Q: How does a nanobody grip a site where hydrophobic and aromatic side chains lie beside acidic ones, so that it must cover one kind and offer polar partners to the other? The target is the probable chemoreceptor glutamine deamidase CheD 2 of Syntrophus aciditrophicus.

Target: MNSKAIKPSCEYFLLPGYIFMSPEPYLISTVVGSSVAVALWDADSKLGGMLSFLYPFRESSAESTAIYGNVAITYMVRMFREEGAKKKNLRSQIFGGAESDCCEADQIAHENVKTARSVLKKHGIKVISEDVGGRLGRKIVYNTFQNEALIYKVNTLRNSDWYPYDGQGRQA

Starting nanobody: QVQLQESGGGLVQAGGSLRLSCTTSGFTFSSYAFSWFRQAPGEEREFVGAISWSGGRTDYADSVKGRFTISRDNAKNTFYLQMNSLKTEDTAVYYCAAKTRFVYSGTYTEYDYWGQGTQVTVSS

A model of the two together, with the target as the first chain:
């Protein structure tokens, strides 16, 4: 019996290079190819969030943007800690890093996954689930209330797969 | 529906103190992070300070650090700005702002809701 599933009424579509987090229950949707998404969740407060990054690492902080994995993960972890989350209560999940026919894209996919693992380990954060690699893109719906993700493997990502709702005129 | 209302503004002499309140309605108060901003005539709105969702972290502009204190009382759905050692340059309209979510790409932070503002005037 799945009677405890209170489905969040709030939805957010996470674009590449963005971090989203909220103490409210959300369904966070995103799509990843060679890019990587990381879900982070505080078991005590149910604070949850997700980030999506395109490139693994930036050494310089002159342009601190969330398109780089090391920057995005470090920033989101800091935000959780500033809200009082303790490392032992944080749970993370890693998605993406699909391989392609192009050597450069394949290298980026691998390095993105490696970066996510490395940075989360550096912060002492438990990775409880991974769905990485392979040759298929992923559409992900993450429920921050339950800390659960639904993953749909796809051969091709379309514009409608990025914006299942009205993404351009969403603000009514 | 969702409303923020500032109060507690007024005229005060330099060196004095004033406490601003921001009362909220139409939402679950504990799910919001809050900030104070101020705007003097002819100036852009400037950040004054913020308090996190949990209340465990506060942050202040350098110009007010040590003189202003932000707090929240979830039981009263109220968010406060205590202003001590006031200076004439603190004269401005003060606004409270709230957000239920954090969206970041490296360039900006959005606030979901803003109050109408309350005038603070510090005379010498």
């Amino acid at each position: 019996m799945n009677s405890k599933a209170i489905k969040p009424s709030c939805e957010y579509f996470l674009l590449p290079g963005y971090i989203f987090m909220s103490p409210e229950p959300y369904l966070i949707s995103t799509v990843v190819g060679s890019s990587v998404a990381v879900a982070l969740w505080d078991a005590d407060s149910k604070l949850g969030g997700m980030l999506s990054f395109l490139y693994p690492f930036r050494e310089s902080s002159a342009e601190s943007t969330a398109i780089y994995g090391n920057v995005a993960i470090t920033y989101m972890v800091r935000m959780f800690r500033e809200e009082g989350a303790k490392k032992k209560n944080l749970r993370s999940q890693i998605f993406g890093g699909a391989e392609s026919d192009c050597c450069e894209a394949d290298q980026i996919a691998h390095e993105n996954v490696k970066t996510a693992r490395s940075v989360l380990k550096k912060h002492g954060i438990k990775v409880i689930s991974e769905d990485v690699g392979g040759r298929l893109g992923r559409k992900i719906v993450y429920n921050t209330f339950q800390n659960e993700a639904l993953i749909y493997k796809v051969n091709t990502l379309r514009n409608s797969d990025w914006y299942p709702y009205d993404g351009q005129g969403r603000q009514a | 529906q969702v409303q923020l209302q500032e109060s507690g503004g007024g005229l005060v002499q330099a060196g004095g103190s004033l406490r601003l309140s921001c009362t909220t309605s139409g939402f679950t108060f504990s799910s919001y992070a809050f900030s104070w901003f101020r705007q003097a005539p002819g100036e852009e709105r400037e950040f004054v300070g913020a308090i996190s969702w949990s209340g465990g972290r506060t942050d202040y502009a350098d110009s007010v650090k040590g003189r202003f204190t932000i707090s929240r009382d979830n039981a009263k759905n109220t968010f406060y700005l205590q202003m001590n050692s006031l200076k004439t340059e603190d004269t401005a309209v003060y606004y409270c702002a709230a957000k239920t979510r954090f969206v970041y790409s490296g360039t900006y932070t959005e606030y979901d809701y803003w109050g109408q503002g309350t005038q603070v005037t510090v005379s010498s």

A: The starting nanobody has no reliably predicted pose. All structures and binding effects here are computed estimates that experiments would have to confirm. Numbering runs sequentially along each chain, without an antibody scheme.

Q: What does the framework edit T24→A do?

A: With no settled pose, T24 has no assignable contacts. The candidate probably comes out behind in the prediction and is just as unsettled, so contacts offer no explanation. The start remains the reference, the design to beat.

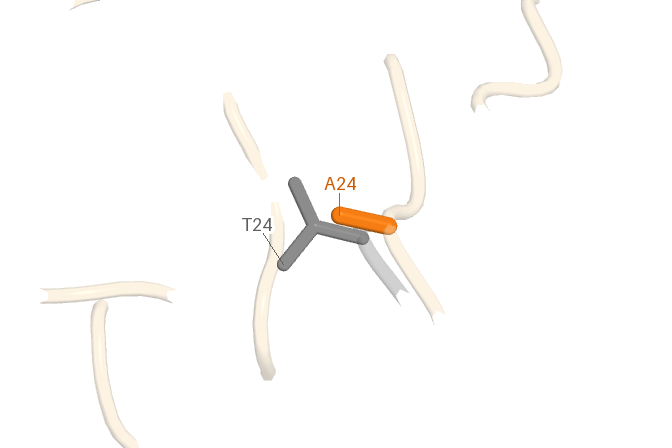
T24→A is shown with no target residue nearby; close-ups use gray for old side chains, orange for new ones and blue for target residues. Each close-up shows one of several predicted models, with close polar atoms joined by dashes; the text follows the consensus of the predictions, so the two can differ.

Q: And K87→R in the framework with E110→A in CDR3?

A: Neither old residue has a known partner. Computed binding goes down, and no dependable pose emerges to say why.

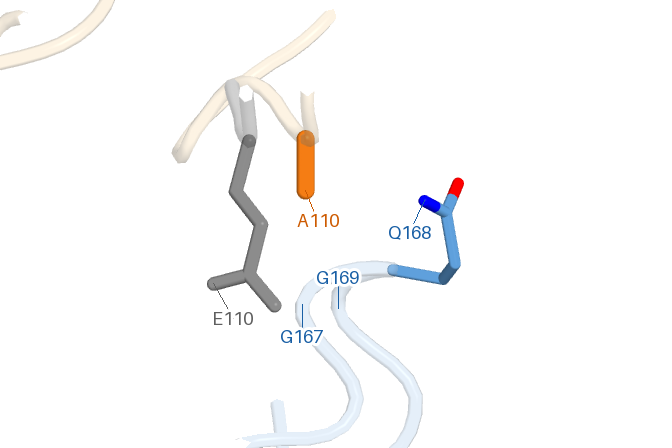
E110→A is shown with target G167, Q168 and G169, the old binder overlaid on the new pose.

Q: What about F34→M in CDR1, D59→Y in CDR2, and framework A14→P, A75→S and T88→A?

A: Their original contacts are equally unknown. The prediction is essentially level, the pose stays uncertain, and the reference stands.

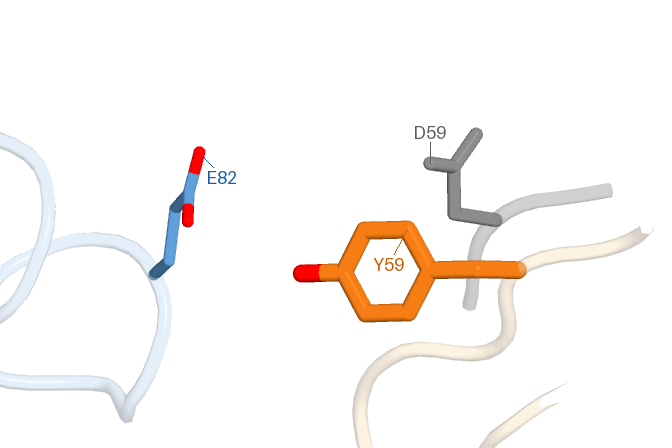
D59→Y is shown with target E82.

Q: Suppose framework E6→A, E43→K and A75→S join Y108→E and E110→A in CDR3?

A: Again there are no earlier contacts to compare. This candidate outperforms the start in silico and becomes the reference. A pose now emerges, though no edited residue steadily touches the target. Reduced negative charge may ease the approach to an acidic site, but no single edit can take the credit.

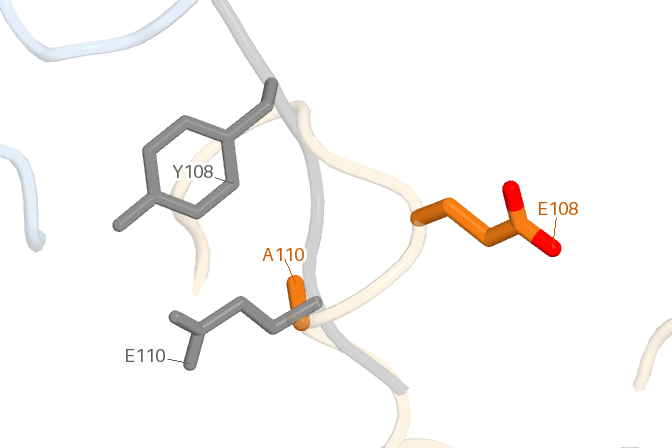
Y108→E and E110→A are shown with the old binder overlaid on the new pose.

Q: How does S52→T in CDR2 fare?

A: S52 has no stable partner in the reference. The candidate probably underperforms in silico. T52 finds no partner either, but binder W53 gains a hydrogen bond to target E83, and binder R101 replaces F102 against target P23. Binder Y104 and T107 lose their packing with target A66 and T65. The extra methyl may shift the loops at CDR3's expense.

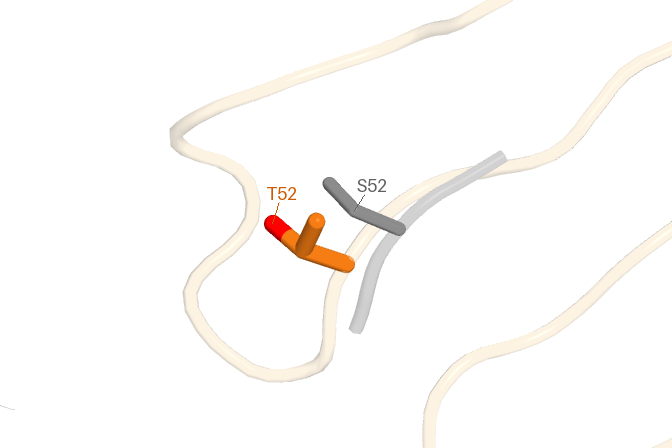
S52→T is shown with no target residue in range.

Q: What of D59→Y with K87→R?

A: Neither residue holds the target steadily here. Computed binding probably goes down. The replacements make no lasting contacts, while binder T109 reaches target R170 through A172 and binder T107 leaves target T65. That exchange does not clearly explain the result.

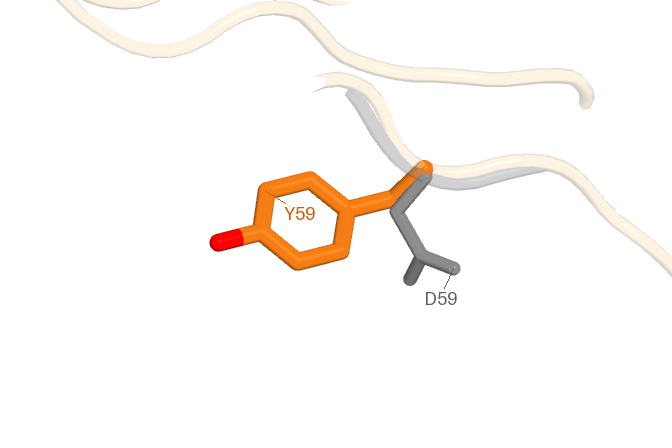
D59→Y is shown with the old binder superposed on the new pose.

Q: And S52→T with framework V93→T?

A: Both old residues lack consistent contacts. The candidate comes out behind in the prediction and loses its defined pose. Both candidates with T52 hint that branching fits poorly there, although V93→T may contribute.

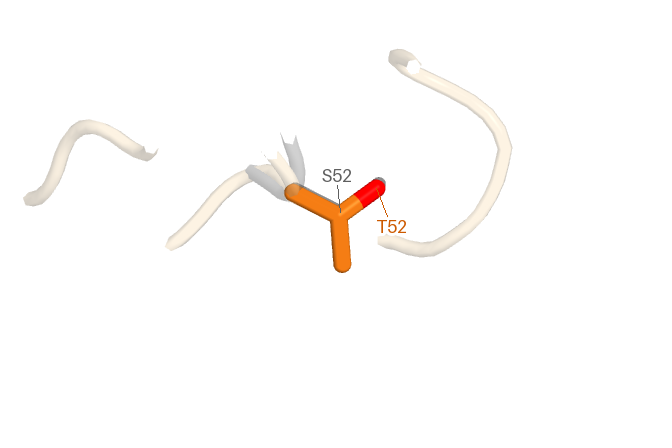
S52→T is shown with the old binder laid over the new pose.

Q: What happens with W53→N in CDR2 plus R101→H and S105→I in CDR3?

A: Binder W53 grazes target E82 and E83, and R101 forms a salt bridge with that E83. Binder S105 rests on target Y18 and shares a backbone hydrogen bond with target A66. Computed binding goes down sharply, leaving no trustworthy pose. Histidine is shorter than arginine and mostly neutral, so losing the salt bridge is a plausible cause, though the smaller asparagine or bulkier isoleucine could also matter.

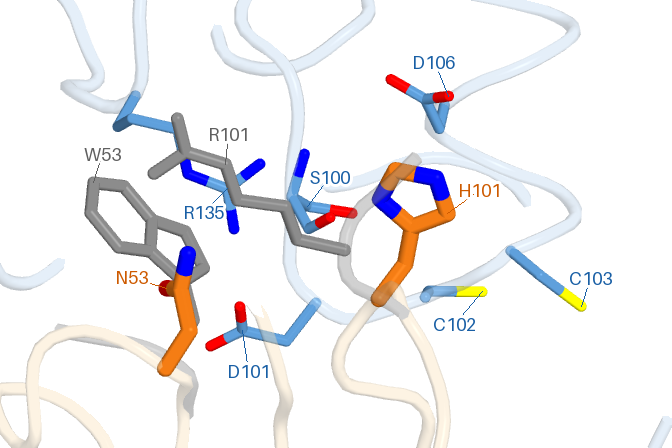
R101→H and W53→N are shown with target S100, D101, C102, C103, D106 and R135, the old binder overlaid on the new pose.

Q: How about framework T23→A with G106→S in CDR3?

A: T23 has no regular contact, and G106 just brushes target S64 and T65. The candidate comes out ahead in the prediction, and both edits enter the reference. S106 touches the same pair as lightly. Binder W53 now lies against target E82 and hydrogen-bonds to E83, and the backbone of binder S54 bonds to E82. Binder S105 loses its bond to target A66, and T107 its packing with target T65. Serine may stiffen CDR3 in a way that helps seat CDR2, but the edits are not separated.

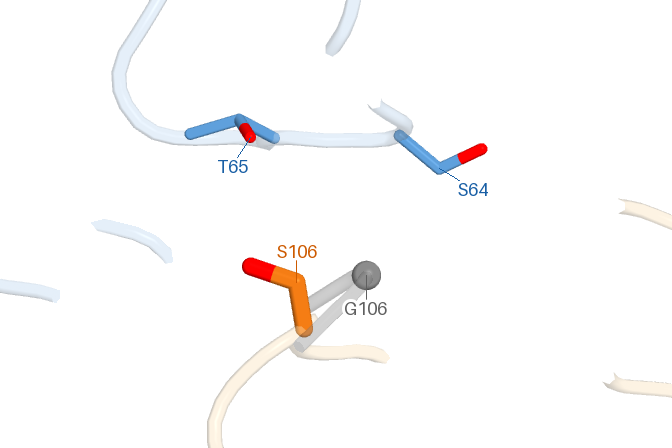
G106→S is shown with target S64 and T65.

Q: What follows from R57→S and D59→Y in CDR2, with T88→A?

A: Binder R57 leans on target R78 and forms a salt bridge with E82. Binder D59 hydrogen-bonds to target Y75, while T88 has no steady partner. The candidate underperforms in silico. The pose shifts, with S57 scarcely reaching target E82 and Y59 bonding to that residue's backbone. Binder S52 and W53 lose their bonds to target E82 and E83, and W53 moves onto target P23 and S45. Displacing CDR2 from the acidic pair is the likely cost.

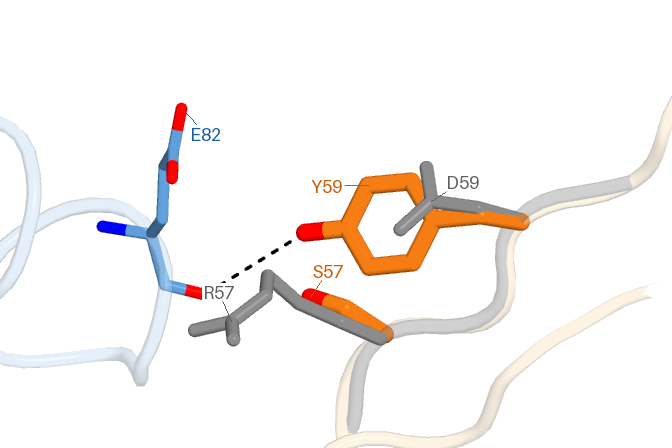
R57→S and D59→Y are shown with target E82, the old binder overlaid on the new pose.

Q: And R57→S with S106→T and T109→S in CDR3?

A: R57 starts with those same contacts, S106 skims target S64 and T65, and T109 hydrogen-bonds to target Y18. Computed binding goes up, making this the reference. S57 bonds to target E82 through both backbone and side chain, T106 bonds to the backbone of target E63 and S64, and S109 keeps the Y18 bond. Binder S54 gives up its packing and backbone bond with E82. Serine may satisfy E82 without placing a positive charge beside target R78, though the gain could equally come from CDR3.

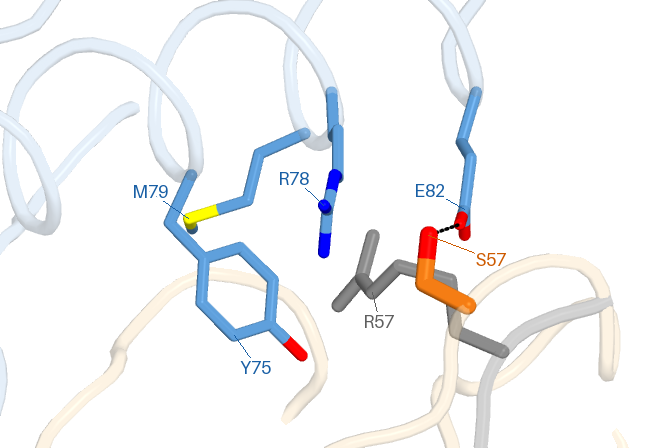
R57→S is shown with target Y75, R78, M79 and E82.

Q: What does D59→Y do alone?

A: D59 now only lightly touches target T65 and Y75. The candidate comes out far behind in the prediction, with no reliable pose. The ring may be too large, or the negative charge may matter near target R78. This edit may thus have hurt the earlier combinations, apart from the level one, which had no settled pose to disturb.

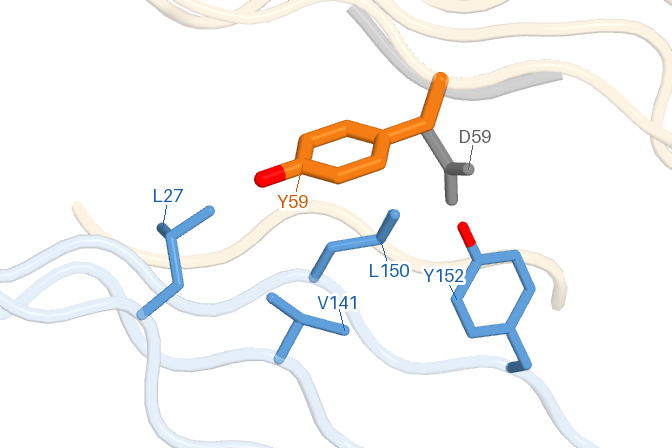
D59→Y is shown with target L27, V141, L150 and Y152, the old binder overlaid on the new pose.

Q: What about T24→A on this reference?

A: T24 makes no sustained contact. Computed binding hardly moves, and the edit is not kept. A24 is likewise uninvolved, and new packing of binder S57 against target Y75 and R78, and of binder D59 against target T65, brings no evident benefit.

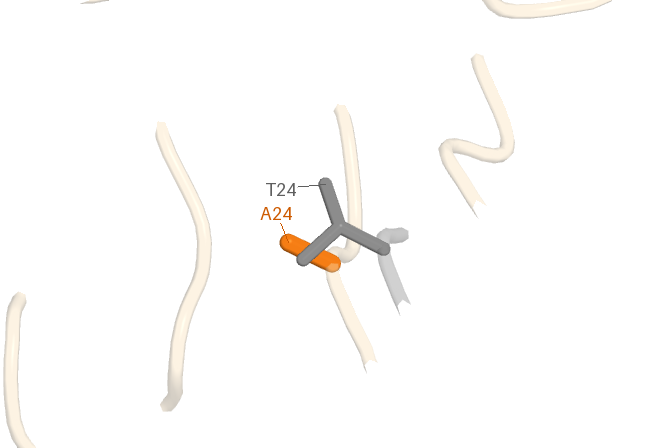
T24→A is shown without neighbouring target residues.

Q: And D59→L?

A: D59 again begins with glancing contacts to target T65 and Y75. The candidate underperforms badly in silico, and its pose becomes uncertain. Leucine is much closer to aspartate in shape than tyrosine is, which suggests that charge or polarity matters beyond size.

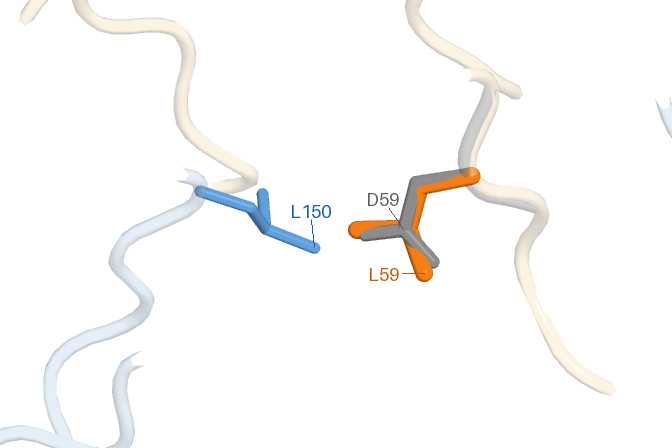
D59→L is shown with target L150, the old binder overlaid on the new pose.

Q: What do K87→R and T88→A do together?

A: Neither framework residue steadily engages the target. The prediction is about even, so the reference stays. The new residues also lack partners, while binder S57 loses its backbone bond to target E82. Binder D59 gains hydrogen bonds to target S64 and Y75 and a salt bridge with R78, hinting at what aspartate can offer there.

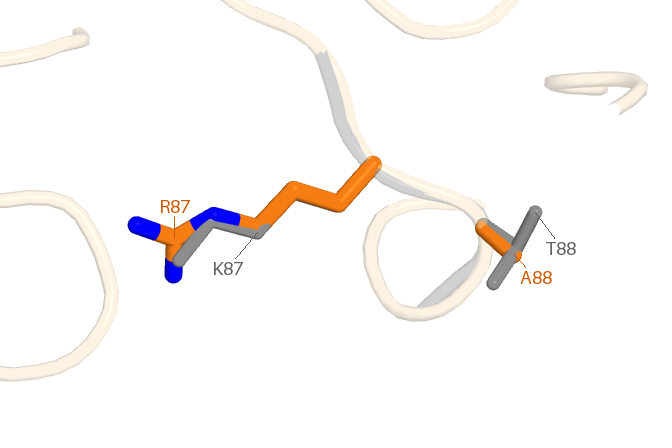
K87→R and T88→A are shown with the old binder superposed on the new pose.

Q: Which design is best overall?

A: The one carrying E6→A, T23→A, E43→K, R57→S, A75→S, G106→T by way of serine, Y108→E, T109→S and E110→A. It comes out far ahead of the start in the prediction, with moderate confidence in its modelled interface.

Its sequence is: QVQLQASGGGLVQAGGSLRLSCATSGFTFSSYAFSWFRQAPGKEREFVGAISWSGGSTDYADSVKGRFTISRDNSKNTFYLQMNSLKTEDTAVYYCAAKTRFVYSTTESAYDYWGQGTQVTVSS

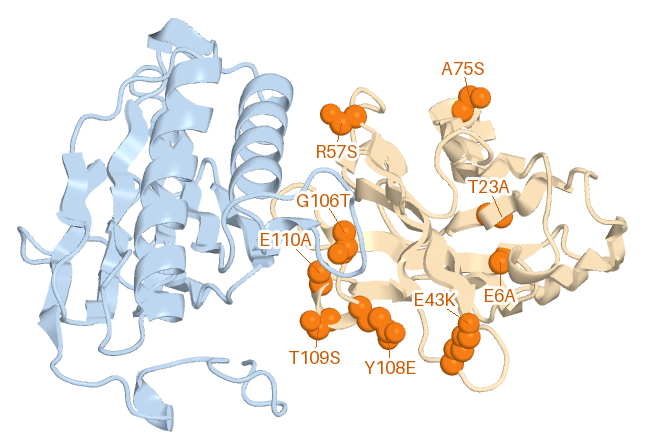
The final complex is shown with the target pale blue, the binder pale orange and side chains that differ from the start as orange spheres.

Q: So what does this target want from a binder?

A: The predictions favor a hydrophobic CDR3 stretch along the target's strand. Binder F102 and Y104 make backbone hydrogen bonds with target M21 and I19. F102 also covers target P23, V103 meets target Y12, Y18 and F20, and Y104 fits against target A66, Y75 and M79. Small side chains follow: binder S105, T107, S109 and A110 surround target Y18, and T106 bonds to the target's loop backbone.

At the acidic helix, they favor hydrogen-bond donors, with binder S52, S54 and S57 serving target E82, and binder W53 and positively charged R101 serving target E83. Most of these roles are read from the model rather than isolated by edits. The predictions argue against replacing W53, R101 and S105 together, probably against threonine at binder position 52, and strongly against tyrosine or leucine in place of binder D59, however light its contacts look.